# Nanobody variants against a DUF3791 domain-containing protein

The nanobody covers a mostly helical surface of its target, a DUF3791 domain-containing protein from Bacteroidales. CDR2 and framework phenylalanines lie against a largely nonpolar patch, while acidic side chains from all three CDRs meet a neighboring arginine and lysine. All structures and binding effects described here come from computation, not experiment.

Target sequence: MNSDILRDKAEYLMSLISHFAERNGLSVPQAYRYVKRYGGICLVDEHYDIMHTLSFTDALGSMTMYMKRQGGAVG

Starting nanobody: QVQLQESGGGLVQAGGSLRLSCTTSGRTSSIDIISWFRQAPGEEREFVGAIFLELGVTDYADSVKGRFTISRDNAKNTFYLQMNSLKTEDTAVYYCAAELDDTVDPGGPTDYWGQGTQVTVSS

Co-folded model of the target and the binder:
């Protein structure tokens, strides 16, 4: 297991979660639980190689839309 | 159930450092997030930072990035908030809080809170 790559993924994910929290008036822990519940962590984990090459705005939008398709009401 | 107890608060001069502790007990293996919040008189409670145990990362509010660091004592169920380069605006009651990995209401209120410890930064 390459810990540097896993750390980079986790930091990228946390940046997305933090901005999702700010955009939607949630605390970071609340946003994390929401993103975890509606598949956002799995999305980032599976598609990291593509997602981190997008603009941050596009990546955040994609994650938000994906979570809405999974049943989430936020965003 | 999880119990949280903060300690280490006190009076410190601006530019100084202080380390807070959050000791956890009870069903601690279910904890997924340990967070720090603070509340100054007349203000809303403000997120300071968190450690996400499953992910193995930390995240911080912009106002404290580079000055505050969260860590864990692997030999104990204790989490620390190291506060450096303190400013008078850091004066607040500091709370630790826990989120469990089995919470029923994602996006809902934080599951467990400590009682708080006062930090006062004098100029």
């Amino acid at each position: 297991m390459n810990s540097d790559i896993l750390r980079d993924k986790a930091e990228y994910l946390m940046s997305l979660i933090s901005h999702f929290a700010e955009r939607n008036g949630l605390s970071v822990p609340q946003a994390y639980r929401y993103v975890k519940r509606y598949g956002g962590i799995c999305l980032v984990d599976e598609h990291y190689d593509i997602m981190h090459t997008l603009s941050f705005t596009d990546a955040l939008g994609s994650m938000t839309m994906y979570m809405k398709r999974q049943g989430g009401a936020v965003g | 159930q999880v119990q949280l107890q903060e300690s280490g608060g006190g009076l410190v001069q601006a530019g100084g450092s202080l380390r807070l502790s959050c000791t956890t007990s009870g069903r601690t293996s279910s904890i997924d997030i340990i967070s720090w919040f603070r509340q100054a008189p007349g203000e809303e409670r403000e997120f300071v930072g968190a450690i996400f145990l499953e992910l193995g990362v930390t995240d911080y509010a912009d106002s404290v990035k580079g000055r505050f660091t969260i860590s864990r004592d692997n030999a104990k169920n204790t989490f620390y908030l190291q506060m450096n380069s303190l400013k008078t605006e850091d004066t607040a009651v500091y709370y630790c809080a826990a989120e469990l990995d089995d919470t029923v209401d994602p996006g809902g209120p934080t599951d467990y809170w400590g009682q708080g410890t006062q930090v006062t930064v004098s100029s």

Residues are numbered sequentially along each chain, not by an antibody scheme. Each round makes a change to the current lead, initially the starting nanobody.

## Round 1: Phe52Met

Phe52 in the binder's CDR2 rests against target Met14 and Tyr32. For the Phe52Met variant, we expect weaker binding than for the current lead. The variant cannot be placed reliably on the target, so its contacts are unknown, but a flexible chain may replace the flat ring poorly.

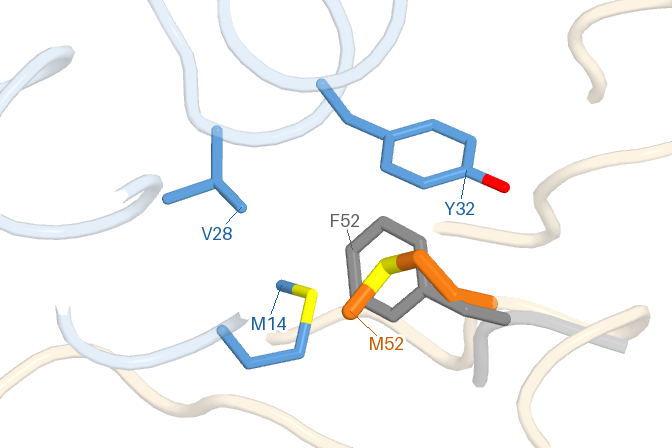
Phe52Met near target Met14, Val28 and Tyr32, with the old side chain in gray, the new one in orange and target residues in blue. Dashes in these pictures mark polar contacts in a single prediction; a bond that most other predictions lack is treated as absent in the text.

## Round 2: Asp32Gly

Asp32 in CDR1 forms a hydrogen bond with target Tyr32 and a salt bridge with Lys36. With Asp32Gly on the binder, predicted affinity decreases relative to the current lead. No dependable bound structure emerges. Glycine has no side chain to make either interaction, which may account for the loss.

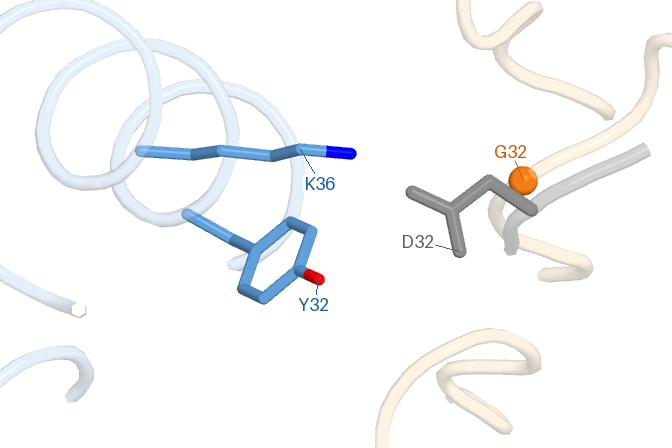
Asp32Gly beside target Tyr32 and Lys36.

## Round 3: Leu55Arg

Leu55 in CDR2 makes nonpolar contact with target Leu13 and Tyr32. Judged against the current lead, Leu55Arg is predicted to diminish binding. How the variant sits is uncertain, though a long, charged side chain plausibly suits this hydrophobic spot less well than leucine.

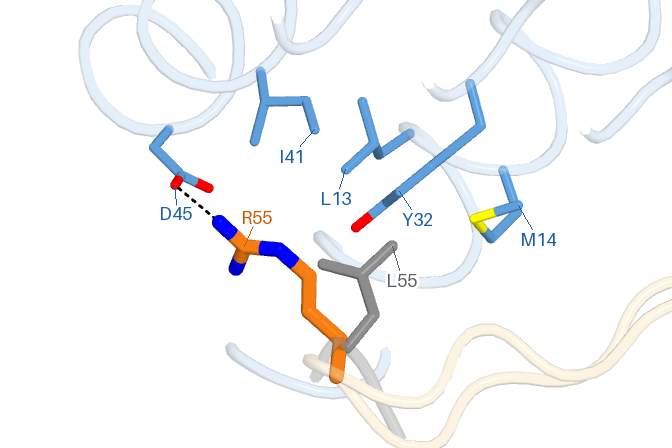
Leu55Arg among target Leu13, Met14, Tyr32, Ile41 and Asp45.

## Round 4: Asp32Trp

This change puts a large aromatic residue in place of binder Asp32, the polar partner of target Tyr32 and Lys36. For the binder carrying Asp32Trp, modelled association is disfavored relative to the current lead. The bound arrangement is again unresolved. Since both glycine and tryptophan fall short, the missing carboxylate is a likelier cause than size.

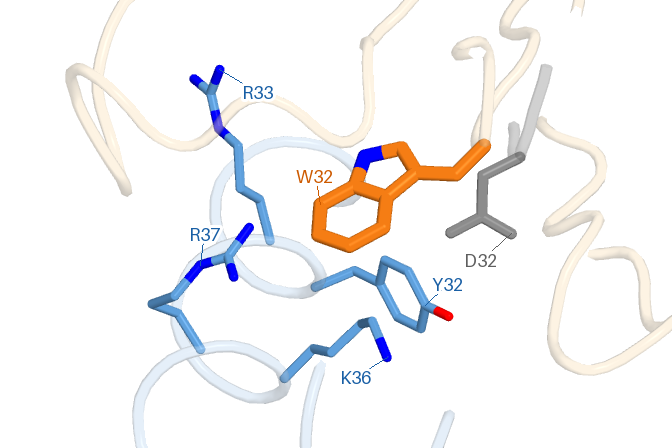
Asp32Trp with target Tyr32, Arg33, Lys36 and Arg37.

## Round 5: Glu99Gln

Glu99 in CDR3 lies against target Pro29 and Arg33 and forms a salt bridge with the latter. Glu99Gln leaves computed binding about level with the current lead and is not carried forward.

Gln99 retains only the Pro29 contact. Binder Phe37 loses target Ser27, and binder Pro106 loses Arg33 and Arg37, but binder Asp101 gains a salt bridge to target Lys36. That new pairing may offset the losses.

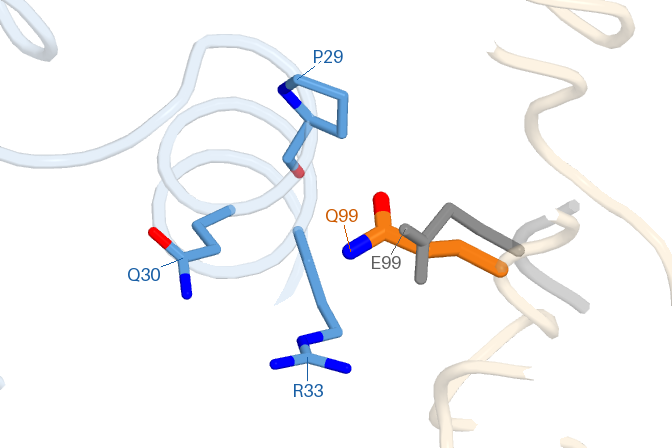
Glu99Gln near target Pro29, Gln30 and Arg33.

## Round 6: Asp59Trp

Asp59 in CDR2 touches target Met14 and hydrogen-bonds to Ser18. The predicted effect of Asp59Trp on affinity is strongly beneficial, and the variant becomes the current lead.

Trp59 spreads across target Met14, Ser15 and Ser18. The broad indole probably buries enough of this helix to outweigh the lost hydrogen bond, as well as the contacts that lapse between binder Val57 and target Met14 and between binder Pro106 and target Arg33.

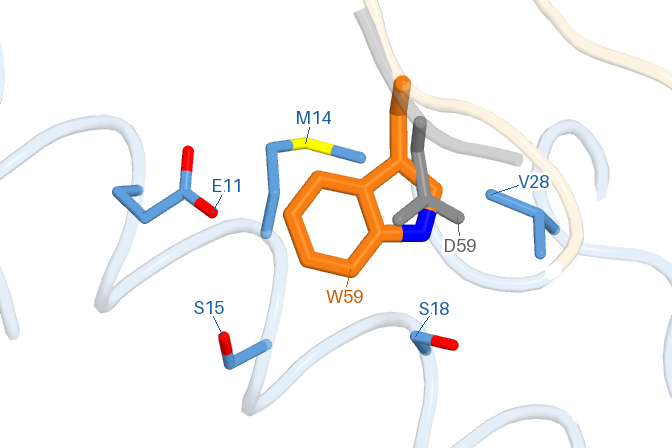
Asp59Trp with target Glu11, Met14, Ser15, Ser18 and Val28.

## Round 7: Thr110Tyr

Thr110 in CDR3 only grazes target Arg33. We expect the Thr110Tyr variant to bind more weakly than the current lead. Tyr110 gains a backbone hydrogen bond with Arg33, but neighboring binder Asp111 loses its salt bridge to that arginine. The exchange may be unfavorable, or the bulky ring may disturb the loop.

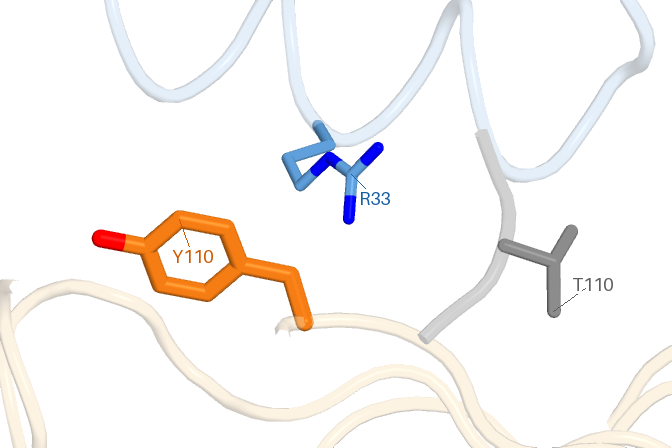
Thr110Tyr beside target Arg33, with the old binder laid onto the new pose.

## Round 8: Gly108Glu

Gly108 in CDR3 makes a backbone hydrogen bond with target Gln30. With Gly108Glu, computed affinity falls below that of the current lead. Glu108 has no lasting contact with the target. Glycine permits backbone shapes that other residues adopt less easily, and the loop may rely on one here.

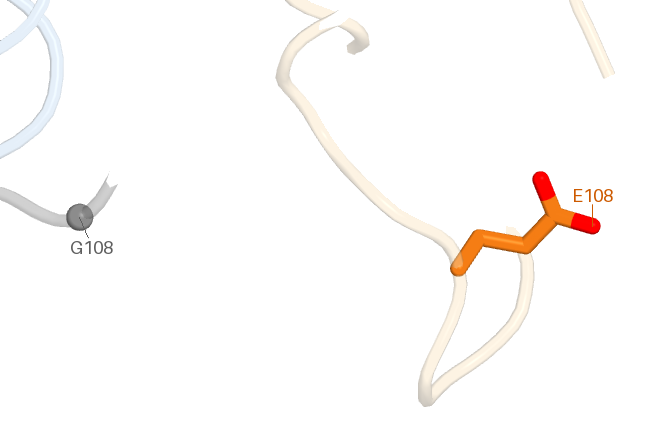
Gly108Glu, with the old binder laid onto the new pose and no target residue close enough to draw.

## Round 9: Ser35Thr

Ser35 in CDR1 sits just within reach of target Pro29. Compared with the current lead, Ser35Thr confers diminished binding in the model. Thr35 makes fuller contact with Pro29, so the contacts do not explain the decline.

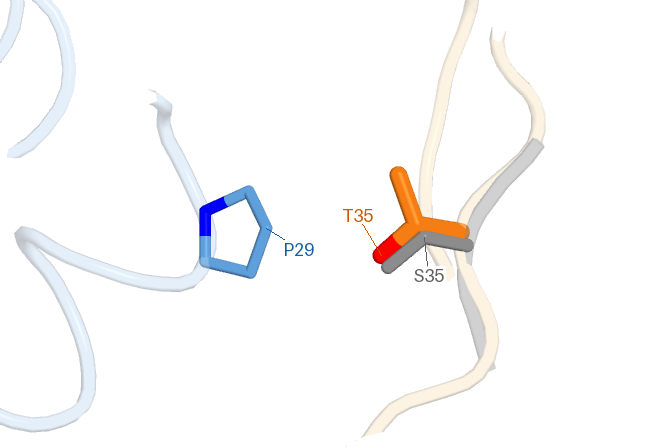
Ser35Thr next to target Pro29.

## Round 10: Phe52Leu

Leucine replaces the ring of binder Phe52, which lies against target Met14 and Tyr32. For the binder carrying Phe52Leu, predicted association is strongly disfavored relative to the current lead.

Leu52 reaches the same target residues, so the difference presumably lies in how closely it fits. Together with the methionine result, this suggests that the site needs a flat aromatic face and that hydrophobicity alone is insufficient.

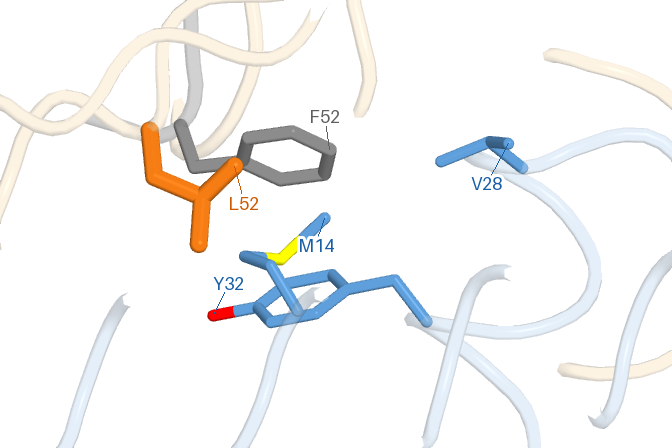
Phe52Leu with target Met14, Val28 and Tyr32.

## Round 11: Glu54Asp

Glu54 in CDR2 forms a salt bridge with target Lys36. Glu54Asp shows essentially no difference in predicted binding from the current lead, which keeps its glutamate. Asp54 preserves the bridge, probably because the flexible lysine can accommodate a shorter acid.

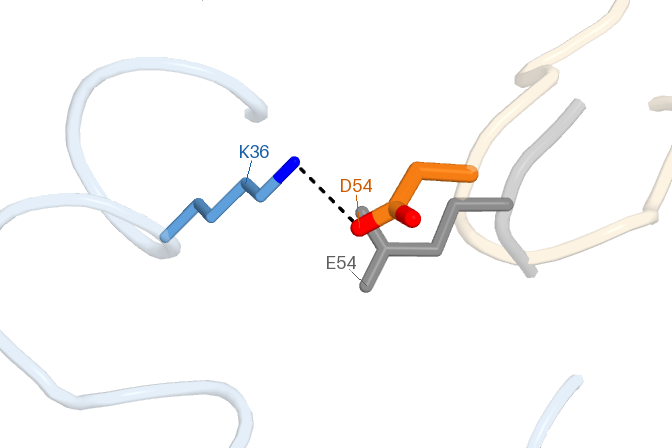
Glu54Asp beside target Lys36.

## Round 12: Trp59Tyr

Binder Trp59 covers target Met14, Ser15 and Ser18. The expected effect of Trp59Tyr on affinity is strongly detrimental, so the current lead retains tryptophan.

Tyr59 touches target Ser18 and Val28 but leaves Met14 and Ser15, while binder Val57 regains Met14. A single ring apparently cannot span the helix as the indole does, consistent with tryptophan also outranking the smaller aspartate.

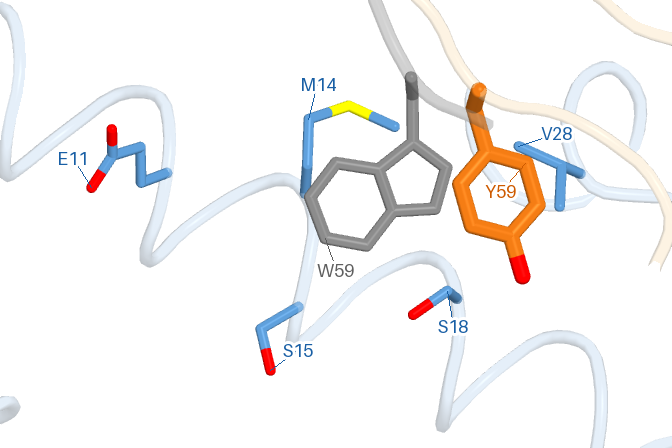
Trp59Tyr among target Glu11, Met14, Ser15, Ser18 and Val28.

## Round 13: Gly107Leu

Gly107 in CDR3 meets target Gln30 through a backbone hydrogen bond. For the Gly107Leu variant, we expect stronger binding than for the current lead, and the change is carried forward.

Leu107 keeps that bond and adds contact with target Leu26 and Tyr34. Binder Pro106 regains target Arg33, although binder Asp111 loses its salt bridge there. The gain likely comes from covering nonpolar surface that glycine cannot reach.

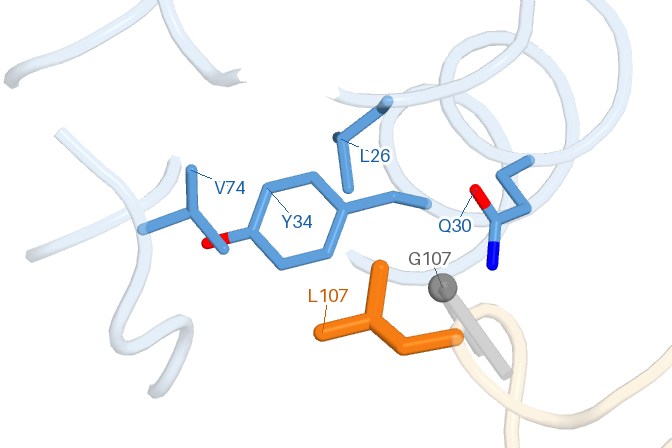
Gly107Leu with target Leu26, Gln30, Tyr34 and Val74.

## Round 14: Val104Thr

Val104 in CDR3 has no persistent contact with the target. With Val104Thr on the binder, predicted affinity increases, and this variant takes over as the current lead.

Thr104 makes no regular contact either. Adjacent binder Thr103 now reaches target Arg37, while binder Leu55 loses target Tyr32. The benefit seems indirect, perhaps arising because a polar side chain of similar shape alters how the loop settles.

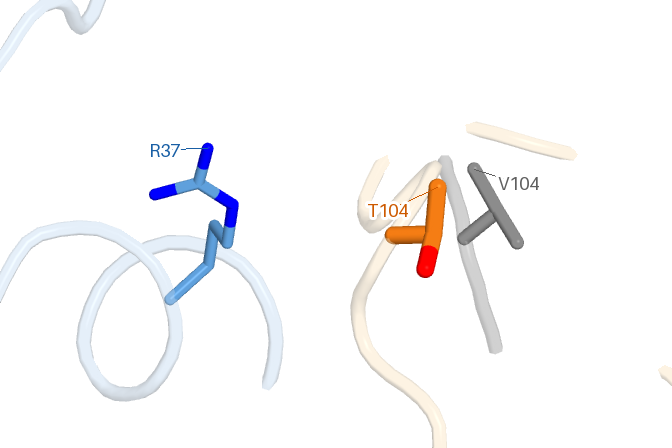
Val104Thr near target Arg37.

## Round 15: Gly108Thr

In the current lead, binder Gly108 only brushes target Gln30 and Arg33. Judged against that design, Gly108Thr is computed to weaken binding.

Thr108 forms a backbone hydrogen bond with Arg33, and binder Glu99 picks up target Pro29, but binder Thr103 loses target Arg37. With both glutamate and threonine ranking below glycine, this position probably matters mainly for loop shape.

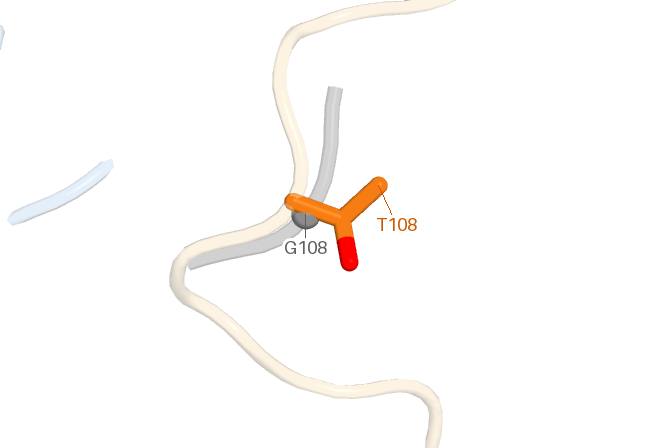
Gly108Thr, with no target residue near enough to be shown.

## Round 16: Ile33Met

Ile33 in CDR1 nestles against target Pro29, Tyr32 and Arg33. For the binder carrying Ile33Met, modelled association is far less favorable than for the current lead.

Met33 keeps Pro29 and Tyr32, but both it and binder Thr103 lose target Arg33. Binder Asp32 gains contact with target Tyr32. The compact, branched isoleucine may fill this space and support the arginine in a way that flexible methionine cannot.

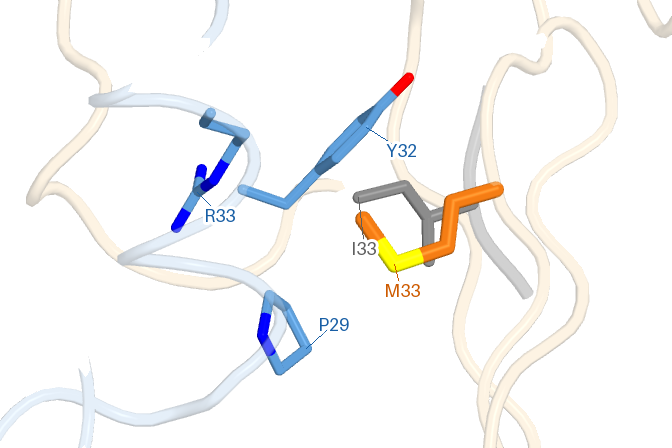
Ile33Met beside target Pro29, Tyr32 and Arg33.

## Round 17: Pro106Trp

Pro106 in CDR3 sits against target Arg33, Tyr34 and Arg37. In predicted binding, Pro106Trp is a large regression from the current lead.

Trp106 keeps Tyr34 and Arg37 and trades Arg33 for target Tyr38. Binder Thr103 loses target Arg37, while binder Glu99 gains target Pro29. Proline's small, rigid ring likely holds the loop in a shape that tryptophan disrupts.

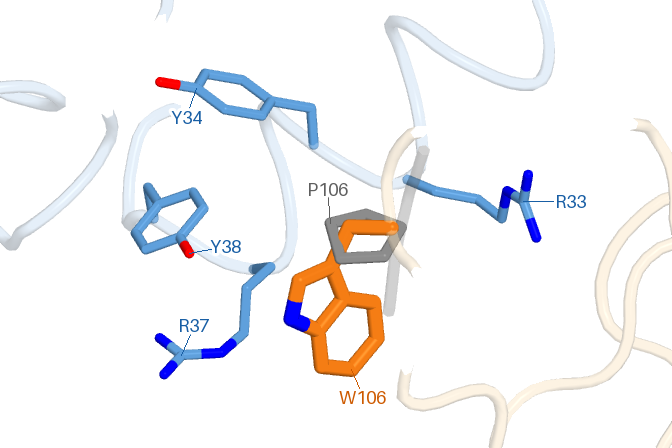
Pro106Trp with target Arg33, Tyr34, Arg37 and Tyr38.

## The final design: Asp59Trp + Val104Thr + Gly107Leu

The best design in the series carries Asp59Trp + Val104Thr + Gly107Leu. It is predicted to bind far better than the starting nanobody, and its interface is modelled with confidence. The salt bridge between binder Asp111 and target Arg33 is present again in this complex.

Final sequence: QVQLQESGGGLVQAGGSLRLSCTTSGRTSSIDIISWFRQAPGEEREFVGAIFLELGVTWYADSVKGRFTISRDNAKNTFYLQMNSLKTEDTAVYYCAAELDDTTDPLGPTDYWGQGTQVTVSS

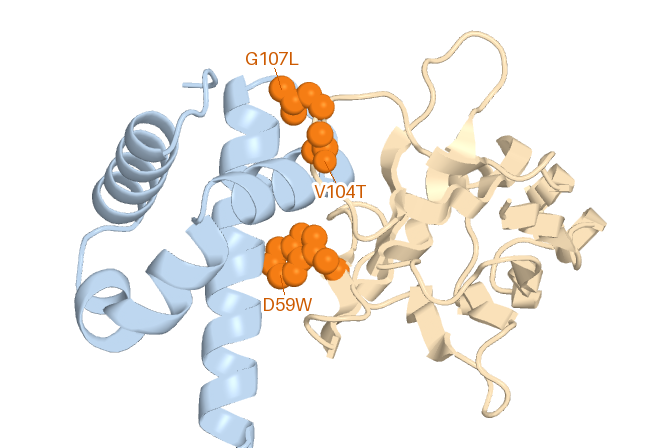
The whole final complex, with the target in pale blue, the binder in pale orange and the side chains that differ from the start as orange spheres.

## What this target wants from a binder

The predictions favor closely fitted nonpolar side chains around target Met14: tryptophan at binder position 59, phenylalanine at 52 and leucine at 55. They also favor isoleucine at binder position 33, against target Pro29, Tyr32 and Arg33. Framework Phe37 and Phe47 border target Pro29 as well, though neither is varied here.

In CDR3, the predictions favor proline at 106, leucine at 107 reaching target Leu26 and Tyr34, and glycine at 108. Threonine is preferred to valine at 104, apparently for indirect reasons.

The target's basic residues are met by binder acids, with Asp32 and Glu54 at Lys36, and Glu99 and Asp111 at Arg33. Aspartate outranks both alternatives at binder position 32, whereas 54 accepts either acid and 99 tolerates glutamine.

The predictions argue against shrinking the ring at binder position 59, placing an aliphatic chain at 52 or arginine at 55, and exchanging isoleucine for methionine at 33. They also disfavor the larger residues tried at 35, 106, 108 and 110, even where these add a contact.